# Side-chain replacements in a minibinder against a YdhG-like protein

The target was a bacterial YdhG-like domain-containing protein. Its binding site spanned several strands, their surrounding loops and a few helical residues, mixing aromatic and other nonpolar side chains with polar and charged ones.

Target sequence: MTNRNPDVDAWFATYENPQKDLVQAVRNVMLAADSRLGEVIKWKAPTFVYKGNVASFFPRATRHVTLMFHTGASLPDPQGIFSGEGETGRSVQIADRADLDAKSEALQGLVRAWIAARDGSN

Starting sequence of the 90-residue minibinder: NEPTDEEAAAFLEKAANDPELREKFIKELLKENGIDPNDPKYPEIVRRADELMKHMLGLIDFAKVKDARWILGFIKKVLVEVAQEYLALN

Modelled complex:
Amino acid sequence: MTNRNPDVDAWFATYENPQKDLVQAVRNVMLAADSRLGEVIKWKAPTFVYKGNVASFFPRATRHVTLMFHTGASLPDPQGIFSGEGETGRSVQIADRADLDAKSEALQGLVRAWIAARDGSN
Amino acid sequence: NEPTDEEAAAFLEKAANDPELREKFIKELLKENGIDPNDPKYPEIVRRADELMKHMLGLIDFAKVKDARWILGFIKKVLVEVAQEYLALN
């Protein structure tokens, strides 16, 4: 709603991809988590921001819509939706609308955890 | 000379399974972006970048990829930003 950015809308207008509707649905779930979450185009991809880069849509090279949390290792993942290991990046993969519905609360929890951590730090 | 999408895809697929190729690519990328190889954090920066690159390459379905130049550019920019953030932490 108020946290939508027209530049991201313009990016979607030229984005030719069979999963376009699912990517839009994931975007809407993320933006609904908190009105303070923003979005911009970075690295030629829609990127969610709040006092830093939260996550970007990864260019489609897999069978799933993918959100890349560049420093996702720093976030709690109590419902276990992250893929990835190590000290830096994580991703969330969404196969279809049913999978998005199953993961929506967890995705929004990750956004809120990011916002809380950034507000708590200062 | 910028690669074609086909050349970029071939590089990404090879790099997914070739740690030495990834390390060479990462070190060249860091040099192009002014990151000092003599910085005490440099070995950790390279290791973290390799881990992240391997993770991102694992997300690619190489049988279906059509926009590999875009993906390569995305990978480069993410690796540089994460490296620069780590360099600034201490």

The binder's helix 3 ran along the target loop containing Gly86, Glu87 and Thr88, then continued toward target Met68 and Phe58. Its helix 4 covered the region around target Trp43.

All structures and binding outcomes described here were computational predictions, and none was measured. Each design made one replacement in the parent, meaning the best design up to that point, and was compared with it.

## The glycine-rich target loop and the interface rim

The first design changed binder Glu51 to Ser. In helix 3, the glutamate had rested against target Gly86 and hydrogen-bonded to the backbone of target Glu87. The modelled interface improved, and this design became the parent. Serine kept the hydrogen bond, the backbone of binder Arg48 gained one to target Thr88, and binder Glu44 no longer sat close to the like-charged target Glu87. A small, uncharged side chain probably let the helix settle more comfortably against this acidic loop.

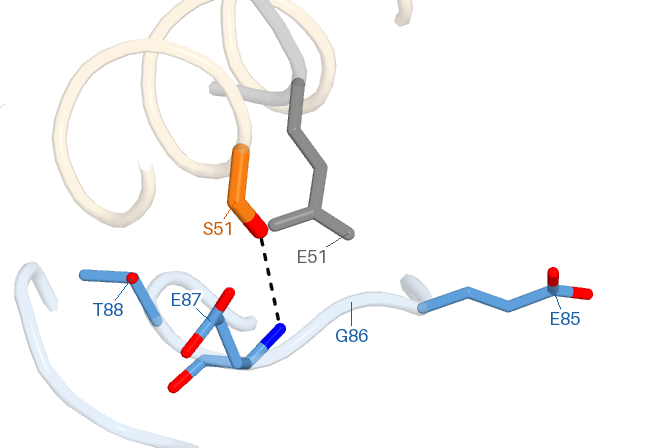
Binder Glu51 to Ser, with the old side chain in gray, the new one in orange, and target Glu85, Gly86, Glu87 and Thr88 in blue. These views use one predicted model apiece and draw its polar contacts as dashes; only those that persist from model to model count as bonds in the text.

In helix 4, binder Glu85 to Gln removed the charge from a residue that had hydrogen-bonded to target Asn53. This design was inferior to the parent by the score. Glutamine only grazed target Gly52 and Asn53, and binder His55 lost its contact with target Met68. The lost hydrogen bond may have mattered, as may the loss of a negative charge near target Arg118.

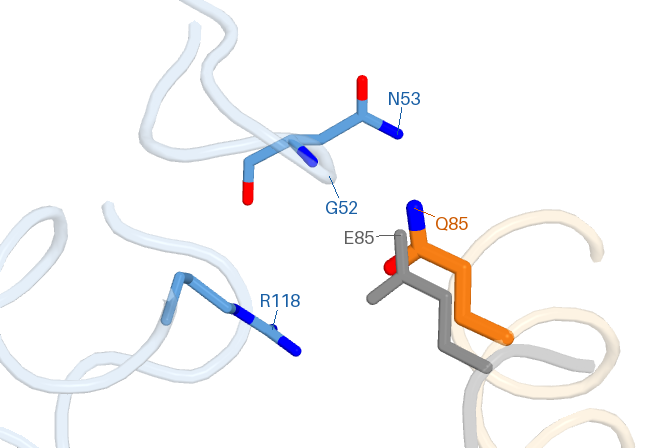
Binder Glu85 to Gln, shown with target Gly52, Asn53 and Arg118.

## Helix 3 along the loop and strands

Binder Leu52 lay against target His70 and Thr88, and the next design changed Leu52 to Ile. The replacement was predicted to be strongly deleterious. The binder could no longer be placed reliably on the target, so no new contacts could be assigned. Isoleucine matches leucine in size but branches closer to the backbone, which may have crowded the helix where it met the target.

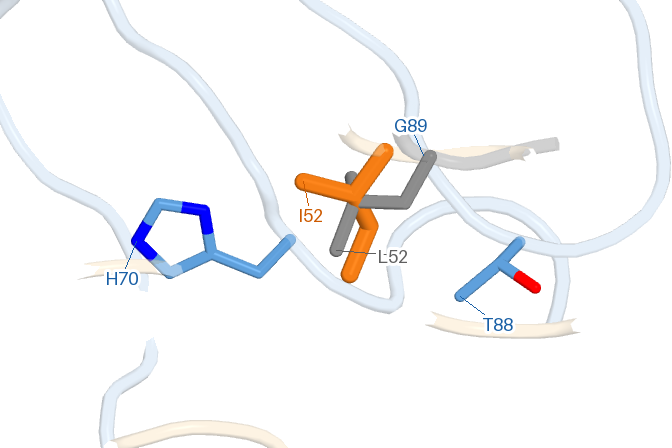
Binder Leu52 to Ile, shown with target His70, Thr88 and Gly89.

Binder His55 to Asn replaced a ring that had contacted target Met68, Gly89 and Arg90 and hydrogen-bonded to both the side chain and backbone of target Ser91. The modelled interface deteriorated sharply, leaving no dependable bound arrangement. Asparagine can mimic some of histidine's hydrogen bonding, but it probably lacked the reach and ring surface to serve here.

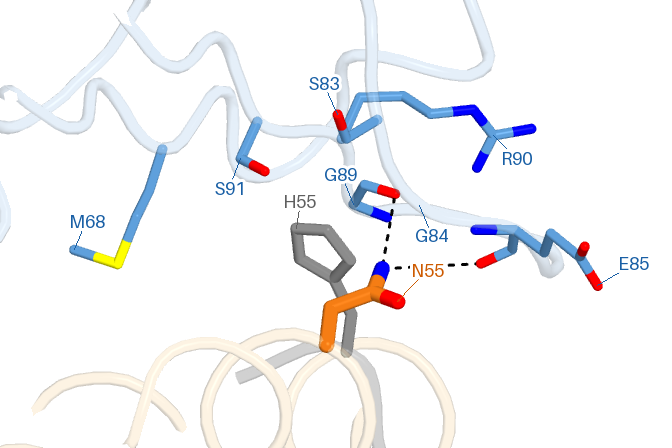
Binder His55 to Asn, with nearby target residues including Met68, Gly89, Arg90 and Ser91.

With binder Leu52 to Thr, a smaller, polar residue took the place of the leucine beside target His70 and Thr88. The design was far inferior by the score, and its position on the target was uncertain. Threonine shares isoleucine's early branching and offers less nonpolar surface. Together, the two results suggested that this position depended on leucine's particular shape.

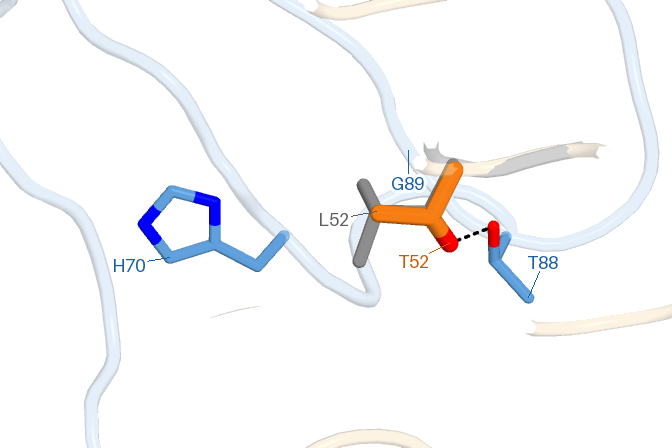
Binder Leu52 to Thr, shown with target His70, Thr88 and Gly89.

Earlier in the helix, binder Arg47 to Asn replaced a side chain that had leaned on target Glu87 and formed a salt bridge with it. This was predicted to destabilize the complex. Asparagine still hydrogen-bonded to Glu87, but binder Glu44 again came close to that negative charge, and binder His55 lost contact with target Met68. A short, neutral amide seemed a poor substitute for the charge pairing.

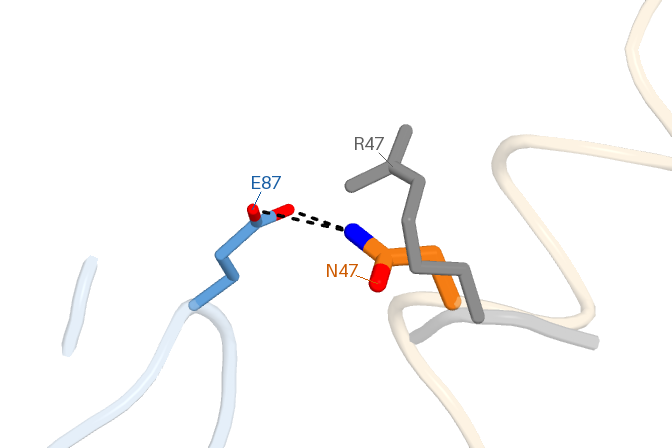
Binder Arg47 to Asn, shown with target Glu87.

The neighbouring replacement, binder Arg48 to Pro, altered a residue whose backbone had hydrogen-bonded to target Thr88. The modelled interface deteriorated. That bond survived, but binder His55 and Val78 both lost contact with target Met68, and binder Phe74 with target Ser56. Proline removed a positive charge near the acidic loop and tends to distort helices, either of which could have shifted the binder.

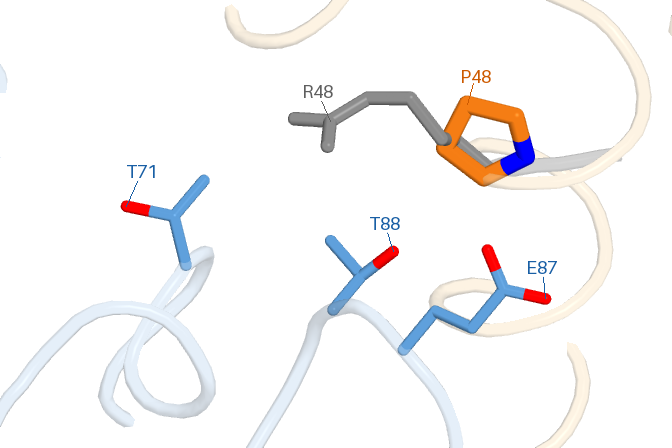
Binder Arg48 to Pro, shown with target Thr71, Glu87 and Thr88.

## The aromatic patch and its polar surroundings

Binder Lys77 to Arg exchanged one basic residue for another in helix 4, where the lysine had lain against target Trp43. The replacement was predicted to be beneficial, and the new parent carried Ser51 and Arg77. Arginine touched the same tryptophan, with no contacts gained or lost elsewhere. Its flat guanidinium group can stack on aromatic rings, but the contacts themselves did not explain the gain.

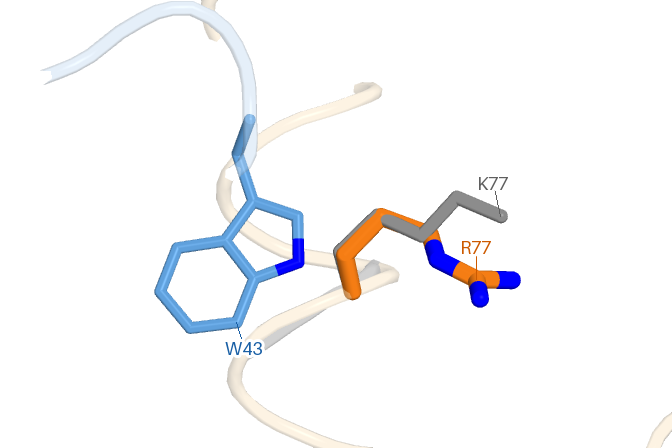
Binder Lys77 to Arg, shown with target Trp43.

The opposite exchange, binder Arg48 to Lys, came at the residue bonded through its backbone to target Thr88. It was predicted to be about neutral, and the parent kept arginine. Lysine preserved the backbone bond and added a salt bridge to target Glu87, without a clear net benefit. Either long, flexible, positive side chain appeared to suit the position.

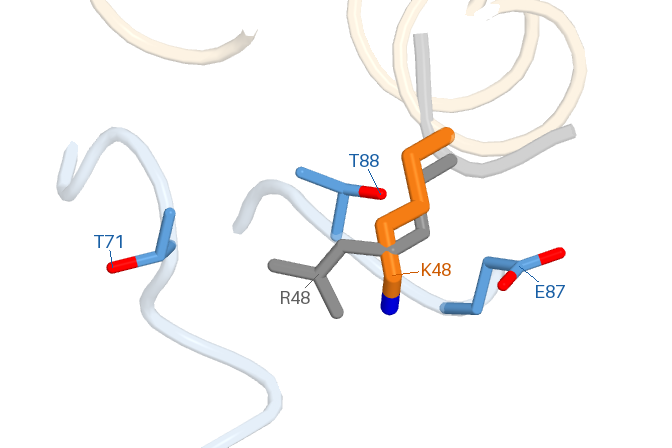
Binder Arg48 to Lys, shown with target Thr71, Glu87 and Thr88.

At the end of helix 3, binder Leu59 to Glu replaced a residue nestled against target Phe58, Thr66 and Met68. By the score, the design was inferior. Glutamate still touched Thr66 and Met68 and formed hydrogen bonds to target Ser91 and Gln93, but it lost Phe58, while binder His55 and Val78 lost Met68. The new bonds probably could not repay the lost packing and the cost of partly shielding a charge from water.

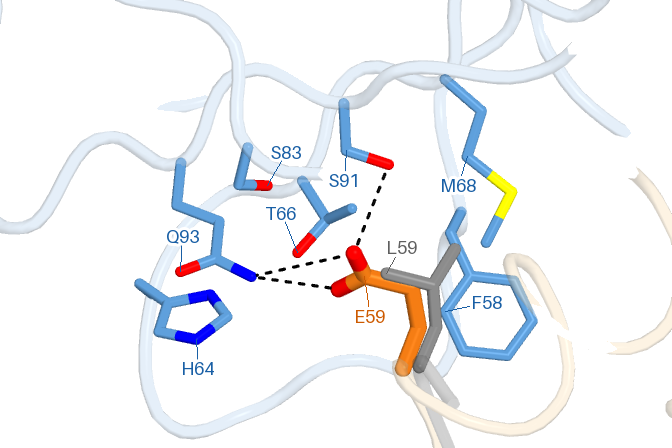
Binder Leu59 to Glu, with target residues including Phe58, Thr66, Met68, Ser91 and Gln93.

## The acidic loop and the binder's C-terminal edge

Binder Ser51 to Lys put a long, positive side chain where serine had hydrogen-bonded to the backbone of target Glu87. The change was predicted to destabilize the complex severely, and no trustworthy binding geometry emerged. Although lysine complemented the loop's charge, there was probably too little room for it so close to the target backbone.

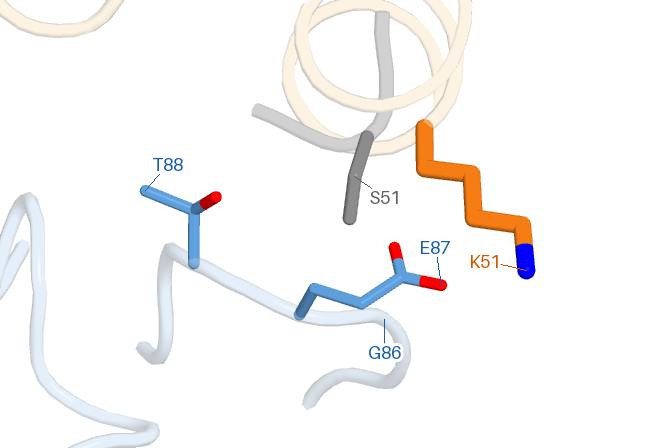
Binder Ser51 to Lys, shown with target Gly86, Glu87 and Thr88.

Next came binder Arg48 to Ile, again at the backbone hydrogen bond to target Thr88. The modelled interface deteriorated greatly, even though isoleucine kept that bond and added side-chain contact with Thr88. Like the proline and lysine results, this suggested a preference for a flexible, positive residue. The contacts did not explain why the penalty was so large.

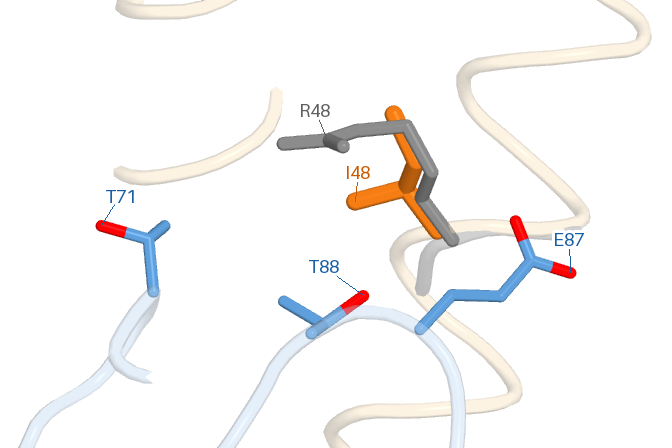
Binder Arg48 to Ile, shown with target Thr71, Glu87 and Thr88.

Near the C-terminus, binder Leu89 to Glu replaced a residue that had only brushed target Arg118. This replacement was predicted to be deleterious. Glutamate made no consistent contact with the target, so placing opposite charges near each other had not produced a salt bridge. Such marginal contacts left the cause of the decline unclear.

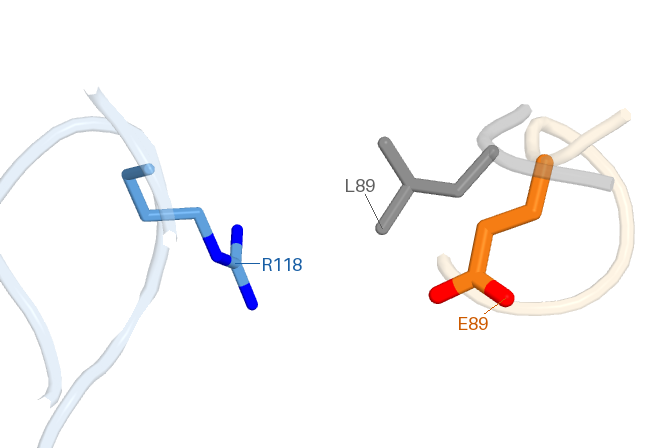
Binder Leu89 to Glu, shown with target Arg118.

Binder Ser51 to Arg removed the serine hydrogen-bonded to the backbone of target Glu87. The design was far inferior to the parent by the score, and the binder's placement was unresolved. With glutamate, lysine and arginine all faring worse than serine, the likeliest reading was that this spot favored a small side chain over a long one of either charge.

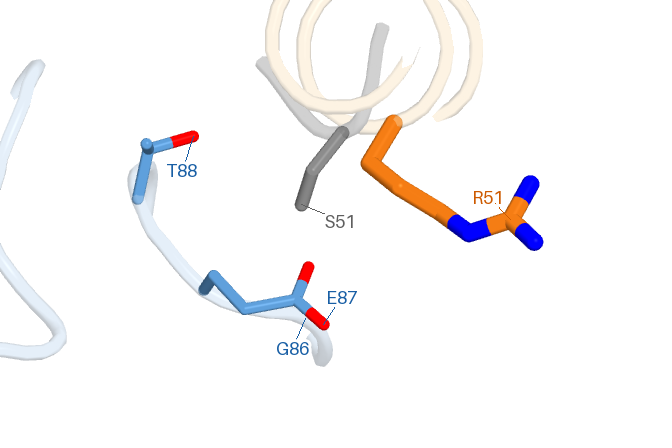
Binder Ser51 to Arg, shown with target Gly86, Glu87 and Thr88.

## The strand surface and the tryptophan loop

Binder His55 to Gln substituted a flexible amide for the ring that had touched target Met68, Gly89 and Arg90 and hydrogen-bonded to target Ser91. A large destabilization of the complex was predicted. Glutamine instead contacted target Gly84 and bonded to the backbone of Gly89. Binder Arg47 lost its packing against target Glu87, binder Arg48 and Ser51 lost their hydrogen bonds to the loop, and binder Glu44 again approached Glu87. Histidine appeared to hold helix 3 in a position that neither amide could maintain.

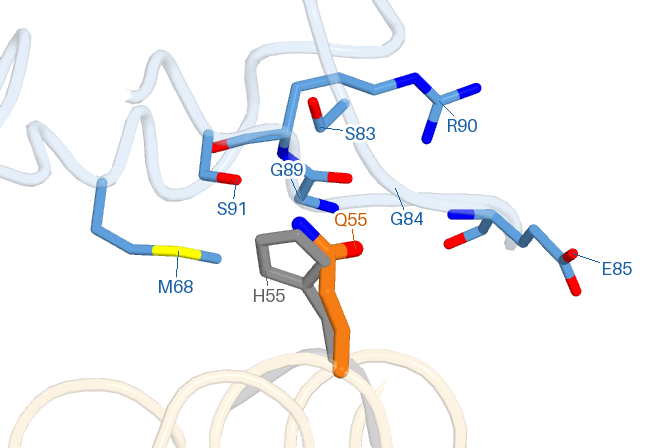
Binder His55 to Gln, with target residues including Met68, Gly84, Gly89, Arg90 and Ser91.

Binder Arg77 to Gly removed the side chain that had rested on target Trp43. The modelled interface improved greatly, and the replacement was kept. Glycine scarcely reached Trp43, but binder Met56 gained contact with target Phe58, and binder Trp70 with target Trp11. Although arginine had been superior to lysine, neither long side chain seemed necessary. Removing the bulk may have let other residues seat more closely, outweighing glycine's usual cost in a helix.

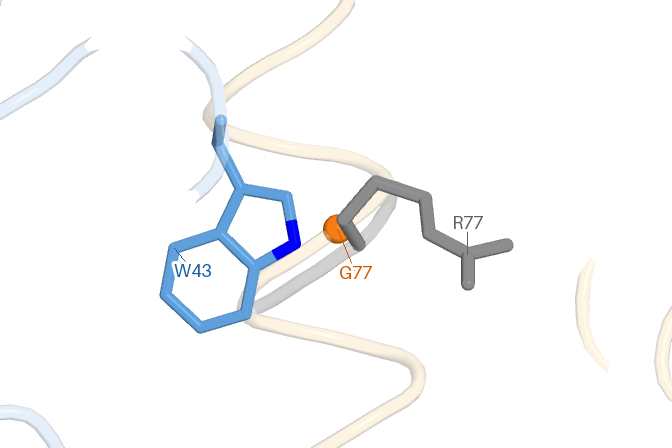
Binder Arg77 to Gly, shown with target Trp43.

## The whole interface

The best design overall differed from the start by Glu51 to Ser and Lys77 to Gly. It was far superior to the start by the score, and its interface was predicted with confidence.

Final binder sequence: NEPTDEEAAAFLEKAANDPELREKFIKELLKENGIDPNDPKYPEIVRRADSLMKHMLGLIDFAKVKDARWILGFIKGVLVEVAQEYLALN

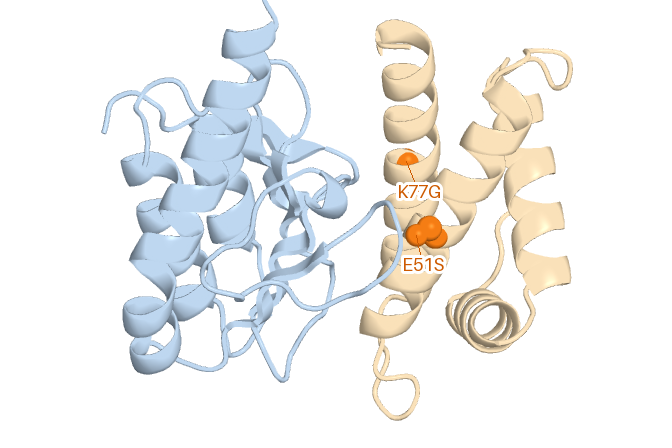
The whole final complex, with the target in pale blue, the binder in pale orange and the side chains that differ from the start as orange spheres.

In the binder's helix 3, the predictions favored leucine at 52 against target Thr88, histidine at 55 for ring packing and a hydrogen bond to target Ser91, and nonpolar leucine at 59 against target Phe58, Thr66 and Met68. Beside target Glu87, they favored long, positive side chains at binder positions 47 and 48 and a small serine at 51.

In helix 4, the predictions favored glycine at 77, glutamate over glutamine at 85, and leucine over glutamate at 89. Binder Glu85 formed a salt bridge with target Arg118 in the final model. Binder Trp70, Phe74, Val78 and Glu81 all engaged target Trp43, while binder Met56, Ile60 and Ile71 covered target Phe58, although these positions were never varied.

The predictions disfavored early-branching residues at binder positions 48 and 52, proline at 48, long charged side chains at 51, amides in place of Arg47 or His55, and a negative charge at 59. Overall, they favored a close fit against the target's loops and intact packing around its Phe58 and Met68, even where a replacement offered new hydrogen bonds.